# Side-chain replacements in an antibody Fv against a B box-type domain-containing protein

This site on a B box-type domain-containing protein from Pentapetalae posed a problem of mixed chemistry. Acidic and basic side chains lay close together among hydrophobic ones, so an antibody had to cover nonpolar surface while accommodating charges of both signs.

Target sequence: MEGGGGCGVKPAWLERLTAEESFFAVCGAHQRRRKKNEKNIFCLLCCQSFCPHCLPSHQSHPLLQVRRYVYQDVIRLDDLEKLIDCSYIQPYTINSAKVIFLNQRTQSRSSCKGSANYCFTCDRILQAPHSFCSLSCKVSLCSCTSILIF

Starting Fv: VH: EVQLLESGGGVVQPGGSLRLSCAASGFTISRFRMNWVRQAPGRGLEWVSAISSYDGSTYYADSVKGRFTISRDNSKNTLYLQMNSLRAEDTAVYYCAKYMILWISPYELGYGDYWGQGTLVTVSS VL: DIVMTQSPLSLPVTPGEPASISCRSSQSPVDTITLTFLDWYLQKPGQSPQLLIYLLFARFSGVPDRFSGSGSGTDFTLKISRVEAEDVGVYYCMQDDDYTYTFGQGTRLEIK

The predicted pose of the binder on its target:
Amino acid sequence: MEGGGGCGVKPAWLERLTAEESFFAVCGAHQRRRKKNEKNIFCLLCCQSFCPHCLPSHQSHPLLQVRRYVYQDVIRLDDLEKLIDCSYIQPYTINSAKVIFLNQRTQSRSSCKGSANYCFTCDRILQAPHSFCSLSCKVSLCSCTSILIF
Amino acid sequence: EVQLLESGGGVVQPGGSLRLSCAASGFTISRFRMNWVRQAPGRGLEWVSAISSYDGSTYYADSVKGRFTISRDNSKNTLYLQMNSLRAEDTAVYYCAKYMILWISPYELGYGDYWGQGTLVTVSS
Amino acid sequence: DIVMTQSPLSLPVTPGEPASISCRSSQSPVDTITLTFLDWYLQKPGQSPQLLIYLLFARFSGVPDRFSGSGSGTDFTLKISRVEAEDVGVYYCMQDDDYTYTFGQGTRLEIK
């Protein structure tokens, strides 16, 4: 349970955060509540998502709020940069705050070939000098491998 | 290796101004959240200010809002703290600190918790 | 405004014996979504602060396993299972709350 925050060793919560499929799903324990019953908070200690009504179960735990923009989950860059290196992930401005997308987005319209700048993981077109379209793309590439290099 | 080197401290009268500098080497400051933390003589640590990576959003402790301005010059890899309208209670050693990063890719420097040695600011009449 | 209150403020300890430092936050996070992270720092005499524990419980790289952190609600604890001479210094808790930081007032650990 001890943290092992060395270079090249990812915290377990980071992999769980990017793999979490239930953000904004209705919380089973609070589904009869009509407001704030969607799972939009991630606990770094428990490695689980939960709704705001579950906050008392996670008092003093380190938490991250996940926000939804146009059917996609985002995290404020200022929140995440306290924890991990977000370099080369393309940010976006939403409601006057910088955010990054949690996961890649399926984009059917490829604008082009040639010398455009692409996400290293999913090939989405990005603005230079960024290399990743989302947190999960950076996390997945860095776990794949130094093997790709040796 | 990562190094942070503060400078610009000195003795100043109340109401005066100073600009602190923190020269960084071994990592690119614009990629990390950077902080100023101070410690009055014989007292504990007090957070003063931060500047976010990327867009440069700035944050201040209530005790310094409106008087201090954090900034950086990416071409010089240097963090600054402009201190105006100084008061006796601003007397402290000022540390430049890179906030701890739990994980970076293996191709990059900047992992860890780094603090400079501090620079002394004395506000006295 | 969050206030972090540490106790004790002075902690003389015989080498080889355990030590425990408490930190209490004035703010309860129960009904708000806050980005609250609790860290512990050690400042050895004449040195800059160094990180010991982050995210409530996780040891920073190179920190011996005799250090452990825990907490519940607004109460947090740093424990040292067997104090060594090199552990002398001032210990600070720090709460990271919504882009600002608040340190406790410090606990001076000394060998008696």

All structures and outcomes here came from computational prediction and scoring of the interface, and none was measured. Numbering is sequential along each chain, and heavy and light denote the antibody's chains. Each candidate was made from, and compared with, the best design so far, called the incumbent.

## Heavy Ser52Glu and light Leu56Val

Heavy Ser52Glu with light Leu56Val scored below the starting design. The serine had grazed target Asp78 and Glu81, and the leucine target Ser60. The candidate could not be placed reliably. A new carboxylate beside two acids may have been repelled, although neither replacement was tested alone.

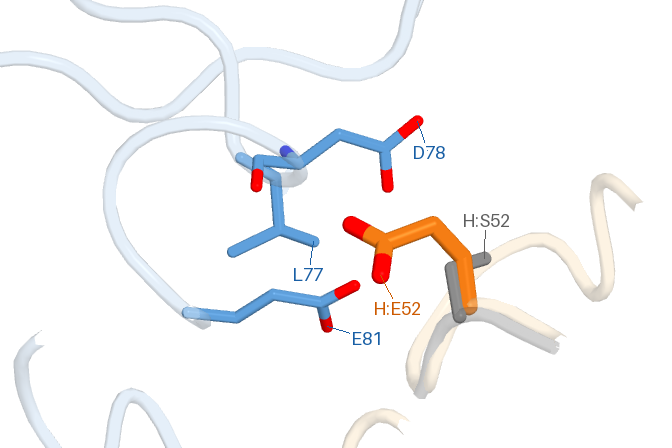
Heavy Ser52Glu laid onto the earlier pose, with the old side chain gray, the new one orange, and target Leu77, Asp78 and Glu81 blue. Only one of the repeated predictions is pictured each time, with dashes for its possible hydrogen bonds; a bond that most other predictions lack is treated as absent in the text.

## Heavy Pro106Tyr

Heavy Pro106Tyr was predicted to be damaging. This CDR-H3 proline had only brushed target Cys7, and the candidate had no dependable pose. The loop may have lacked room for an aromatic ring.

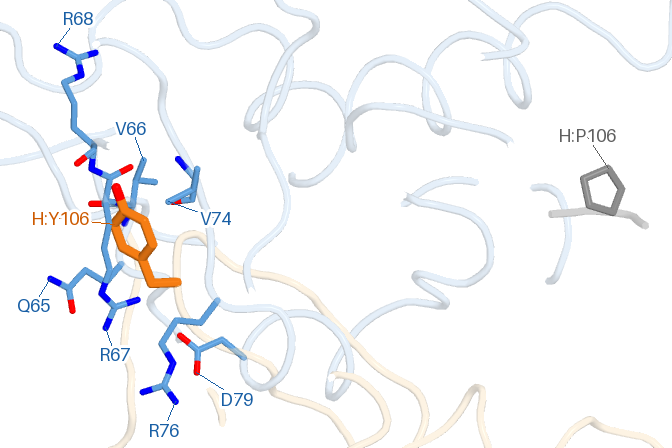
Heavy Pro106Tyr laid onto the earlier pose, with target Gln65, Arg67, Arg76 and Asp79.

## Heavy Ser105Phe

Heavy Ser105Phe, next door in CDR-H3, scored below the incumbent. The serine had lightly touched target Cys7 and Cys142. A rigid ring may have fitted poorly there, but the complex was too uncertain to show this.

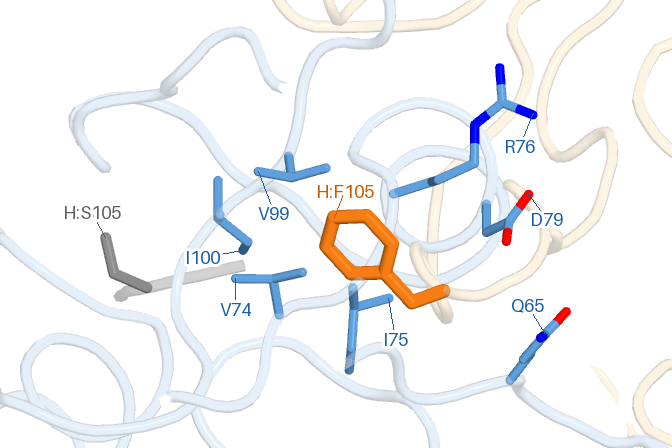
Heavy Ser105Phe laid onto the earlier pose, with target Gln65, Val74, Arg76 and Asp79.

## Heavy Tyr99Glu and light Tyr101Gln

Together, heavy Tyr99Glu and light Tyr101Gln were predicted to be damaging. The heavy tyrosine had rested against target Lys82, which the light one just reached. No reliable pose emerged. Although glutamate can pair with lysine, aromatic cover for the lysine's hydrocarbon stem may have mattered more.

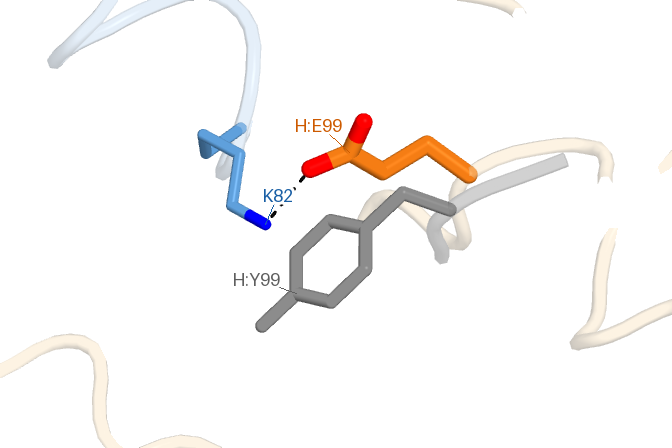
Heavy Tyr99Glu with target Lys82.

## Heavy Phe32Ala and Ser53Pro

The candidate carrying heavy Phe32Ala and Ser53Pro scored below the incumbent. The phenylalanine had made no consistent target contact, whereas the CDR-H2 serine had hydrogen-bonded to target Glu81 through both backbone and side chain. Proline has neither an amide hydrogen nor a hydroxyl, a plausible cause, though the pose was unresolved and the alanine could have contributed.

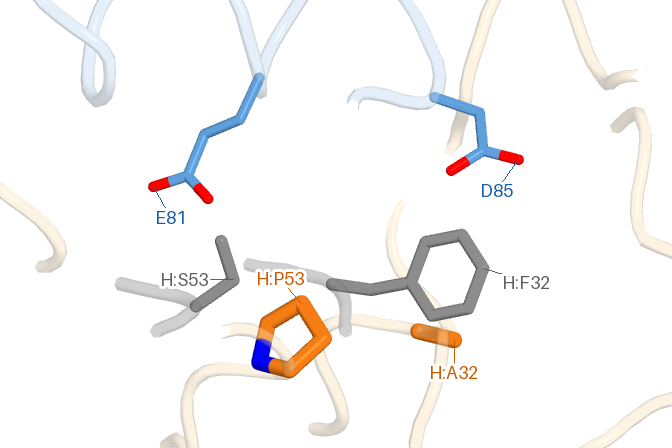
Heavy Ser53Pro and Phe32Ala with target Glu81 and Asp85.

## Heavy Ile104Gly and Tyr107Ser

Heavy Ile104Gly with Tyr107Ser scored above the starting design and became the incumbent. The isoleucine had leaned on target Asp85, whereas glycine formed a backbone-to-backbone hydrogen bond with target Cys7. Heavy position 107 moved its faint contact from target Ile149 to Phe150.

Nearby, heavy Leu102, Trp103 and Pro106 gained packing against target Pro11, Cys7 and Phe150, respectively, while heavy Tyr99 left target Lys82. The smaller residues may together have let CDR-H3 settle closer.

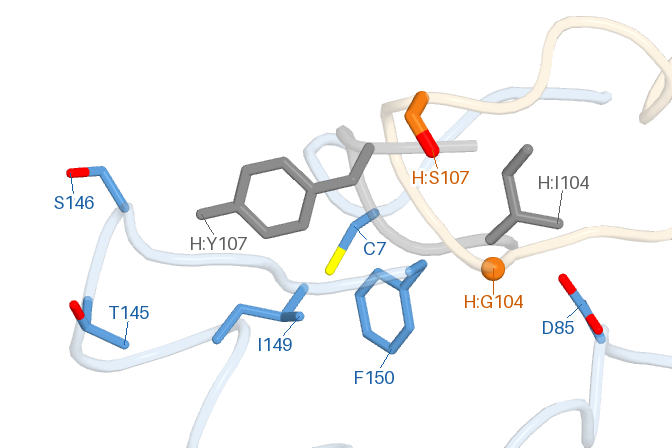
Heavy Ile104Gly and Tyr107Ser with target Cys7, Asp85, Ile149 and Phe150.

## Heavy Tyr59Glu and Tyr111Leu

Combining heavy Tyr59Glu and Tyr111Leu was predicted to be severely damaging. Heavy Tyr111 had packed against target Gly6 and Asp85 and hydrogen-bonded to the latter, which a leucine side chain cannot do. Heavy Tyr59 had skimmed target Asp78, a potentially repulsive neighbor for glutamate. Without a trustworthy pose, either explanation remained possible.

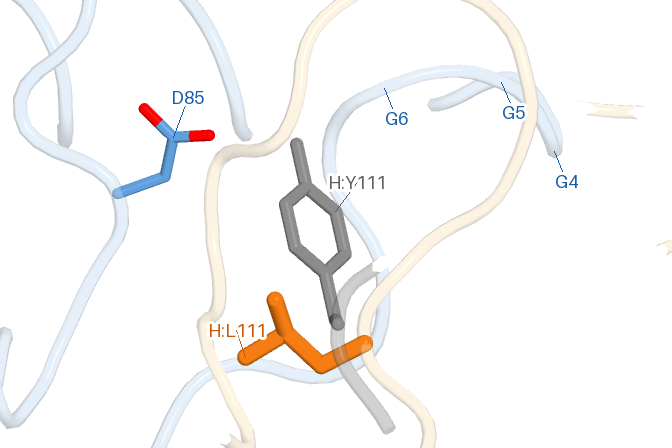
Heavy Tyr111Leu with target Gly4, Gly5, Gly6 and Asp85.

## Heavy Tyr54Glu, Ile101Trp and Ser105Leu

With heavy Tyr54Glu, Ile101Trp and Ser105Leu, the candidate scored far below the incumbent. The tyrosine had lain against target Leu77 and Lys98, the isoleucine along target Leu83, Ile84 and Asp85, and the serine against target Phe150. The new contacts could not be established. Tryptophan may have crowded a close fit, or glutamate may have suited a nonpolar contact poorly.

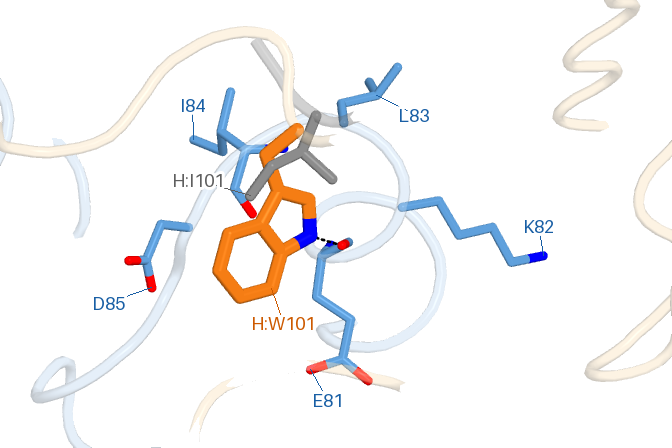
Heavy Ile101Trp with target Glu81 through Asp85.

## Heavy Glu108Gly

On its own, heavy Glu108Gly was predicted to be severely damaging. The glutamate had no lasting target contact and the candidate no reliable pose, so contacts did not explain the result. An effect on the shape of CDR-H3 was possible.

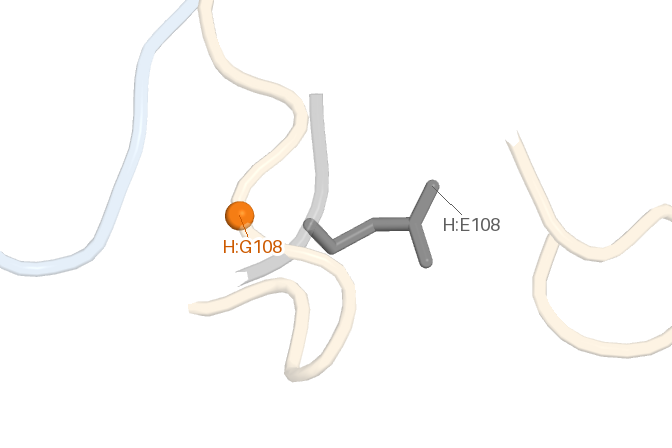
Heavy Glu108Gly laid onto the earlier pose, with no target residue close enough to draw.

## Heavy Leu102Ile, Gly104Ile and Gly112Tyr

Heavy Leu102Ile, Gly104Ile and Gly112Tyr together scored far below the incumbent. The leucine had packed against target Pro11 and Trp13 and shared a backbone hydrogen bond with target Leu83. Heavy Gly104 had bonded to target Cys7, while heavy Gly112 had no regular partner. No pose was dependable, but bulkier or beta-branched side chains may have distorted the loop's backbone.

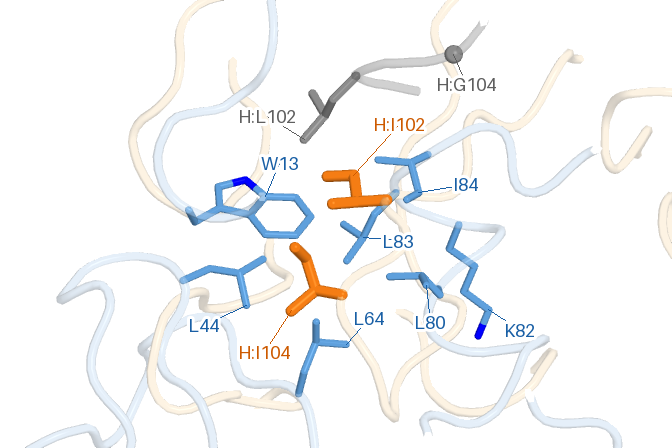
Heavy Leu102Ile and Gly104Ile laid onto the earlier pose, with target Trp13, Lys82, Leu83 and Ile84.

## Heavy Ser105Leu, light Thr36Ala and light Tyr99Phe

Heavy Ser105Leu with light Thr36Ala and Tyr99Phe was predicted to be tolerated, scoring about level with the incumbent, which stayed. Leucine kept the contact with target Phe150 and added target Tyr88. Alanine, like threonine, only grazed the region around target His61. Phenylalanine still met target Asp78 but lacked the hydroxyl that had bonded to target Arg76. Elsewhere, heavy Gly104 lost its bond to target Cys7. Gains and losses may have cancelled.

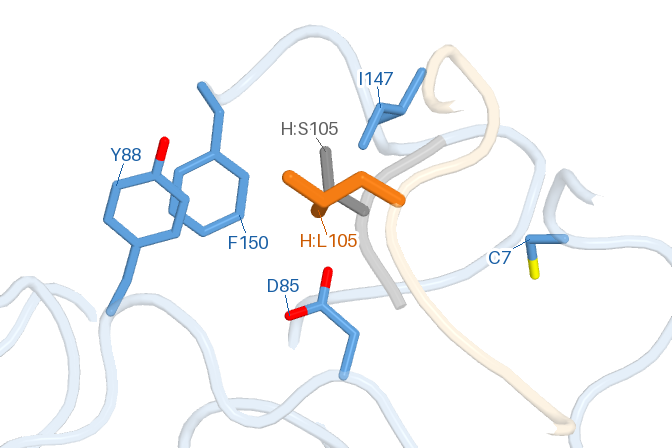
Heavy Ser105Leu with target Cys7, Asp85, Tyr88 and Phe150.

## Heavy Tyr54Ile, light Leu35Val and light Thr36Asn

Heavy Tyr54Ile with light Leu35Val and Thr36Asn was predicted to be advantageous, and all three were carried forward. Isoleucine kept target Leu77 and exchanged target Lys98 for Pro91, a more hydrophobic partner. In CDR-L1, leucine had packed against target Leu63, Leu64 and Asp79, but valine only brushed the first two. Asparagine replaced threonine's glancing contacts with a hydrogen bond to the backbone of target Gln59.

The pose shifted, bringing some like charges together and removing the bond between heavy Gly104 and target Cys7. No single replacement could be credited.

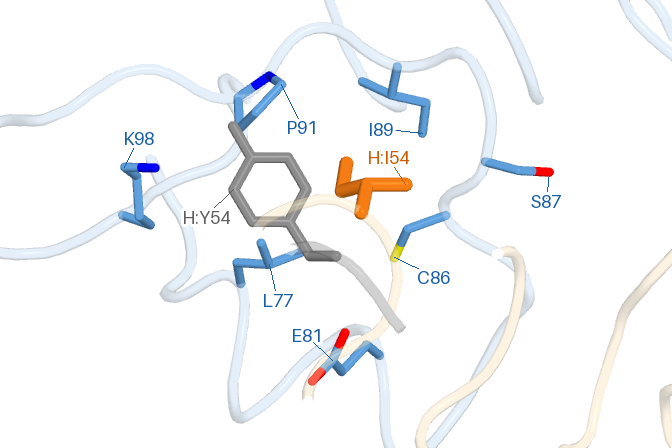
Heavy Tyr54Ile with target Leu77, Cys86, Pro91 and Lys98.

## Heavy Ser52Phe, heavy Pro106Gly and light Tyr99Arg

Heavy Ser52Phe and Pro106Gly with light Tyr99Arg scored about the same as the incumbent and were not kept. Phenylalanine traded a hydrogen bond to target Glu81 for packing against target Asp78 and Glu81. Glycine gave up proline's packing against target Cys7 and Gly8. Arginine turned a packing contact with target Asp78 into a salt bridge, but also approached target Arg76, where repulsion may have offset the attraction.

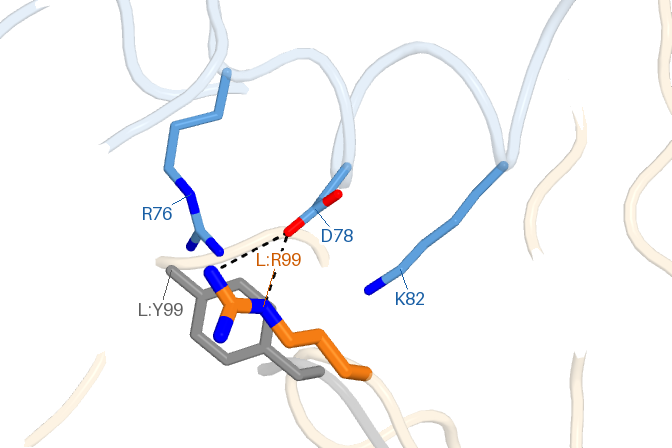
Light Tyr99Arg with target Arg76, Asp78 and Lys82.

## Light Asn36Phe and Tyr54Ala

The pairing of light Asn36Phe and Tyr54Ala scored far below the incumbent. Phenylalanine rested on target Leu63 instead of bonding to target Gln59, and the framework alanine lost tyrosine's contact with target Phe150. The pose moved, and despite some new contacts, heavy Ser53 lost both bonds to target Glu81 and heavy Leu102 left target Trp13. The disruption thus appeared to spread to the heavy chain.

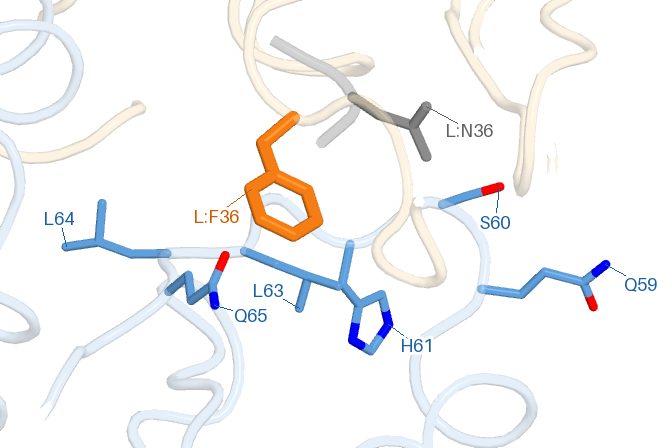
Light Asn36Phe with target Gln59, Ser60, His61 and Leu63.

## Heavy Tyr59Asp

Heavy Tyr59Asp was predicted to be damaging. Neither side chain consistently touched the target, but heavy Arg33 lost its salt bridge to target Asp78. An added acid may have disturbed this charge network, consistent with the earlier candidate containing heavy Tyr59Glu.

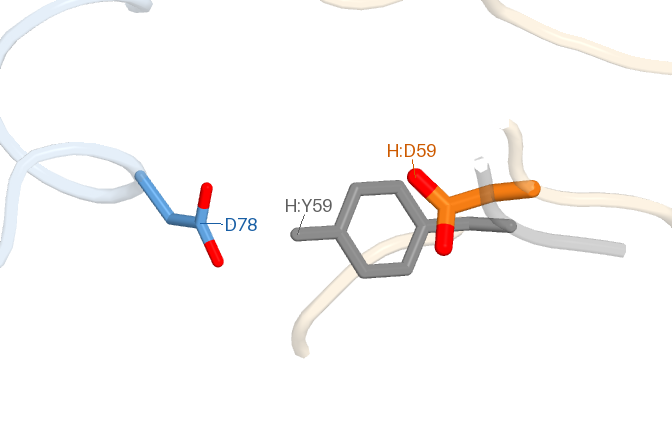
Heavy Tyr59Asp with target Asp78.

## Light Phe57Pro

Light Phe57Pro scored above the incumbent and was kept. The CDR-L2 phenylalanine had packed against target Leu45 and Phe150, whereas proline made no persistent contact.

Elsewhere, light Val35 gained packing with target Leu83, light Asn36 a hydrogen bond to the backbone of target His61, and heavy Arg33 packing with target Lys82. Light Phe37 and Leu56 lost target Pro62 and Ser60, respectively. The benefit was probably indirect, perhaps from better seating of CDR-L1.

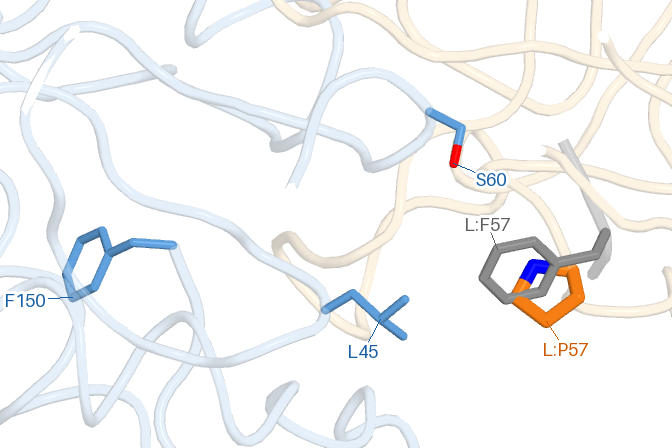
Light Phe57Pro with target Leu45, Ser60 and Phe150.

## Heavy Ser53Gly, light Thr32Asp and light Val35Asn

Heavy Ser53Gly with light Thr32Asp and Val35Asn was predicted to be severely damaging. The serine had bonded twice to target Glu81, and the threonine had no stable partner. The valine had paired backbones with target Leu63 and packed against target Asp79, Lys82 and Leu83. The candidate could not be positioned with confidence. Removing the serine hydroxyl and making a packed position polar were both plausible causes.

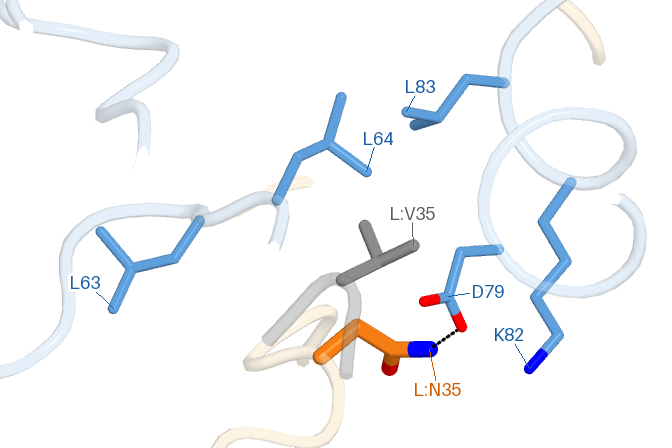
Light Val35Asn with target Leu63, Asp79, Lys82 and Leu83.

## The retained replacements

The best design carried heavy Tyr54Ile, Ile104Gly and Tyr107Ser with light Leu35Val, Thr36Asn and Phe57Pro. It scored far above the start, and its interface was predicted with moderate confidence.

Final Fv: VH: EVQLLESGGGVVQPGGSLRLSCAASGFTISRFRMNWVRQAPGRGLEWVSAISSIDGSTYYADSVKGRFTISRDNSKNTLYLQMNSLRAEDTAVYYCAKYMILWGSPSELGYGDYWGQGTLVTVSS VL: DIVMTQSPLSLPVTPGEPASISCRSSQSPVDTITVNFLDWYLQKPGQSPQLLIYLLPARFSGVPDRFSGSGSGTDFTLKISRVEAEDVGVYYCMQDDDYTYTFGQGTRLEIK

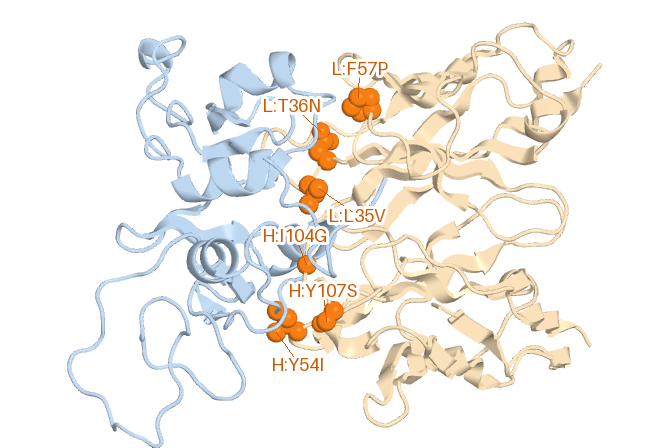
The final complex, with the target pale blue, the antibody pale orange and side chains that differ from the start as orange spheres.

## What the predictions favored

The predictions favored a hydrophobic CDR-H3 segment, heavy Ile101, Leu102 and Trp103, with backbone bonds to target Leu83 and Asp85. The tryptophan, never replaced, lay among target Pro11, Leu14, Ile84 and Val139. Small residues at heavy 104 and 107 were favored as a pair.

Around the target's acids, the favored design offered cations and hydrogen-bond donors: heavy Arg31 for target Asp85, heavy Arg33 for target Asp78 and Glu81, and heavy Ser52 and Ser53 for target Glu81. Aliphatic heavy Ile54 covered target Leu77 and Pro91. On the light chain, Asp96, Phe37 and Tyr101 surrounded target Lys82 with charge and aromatic surface. That design also had a compact hydrophobe at light 35, an amide at light 36 for the target backbone, and proline at light 57.

Single replacements argued against aromatics at heavy 105 and 106, glycine at heavy 108 and an acid at heavy 59. Combined replacements argued, less directly, against losing the hydrogen bonds of heavy Ser53 or light Asn36, enlarging heavy Ile101, or making light Val35 polar.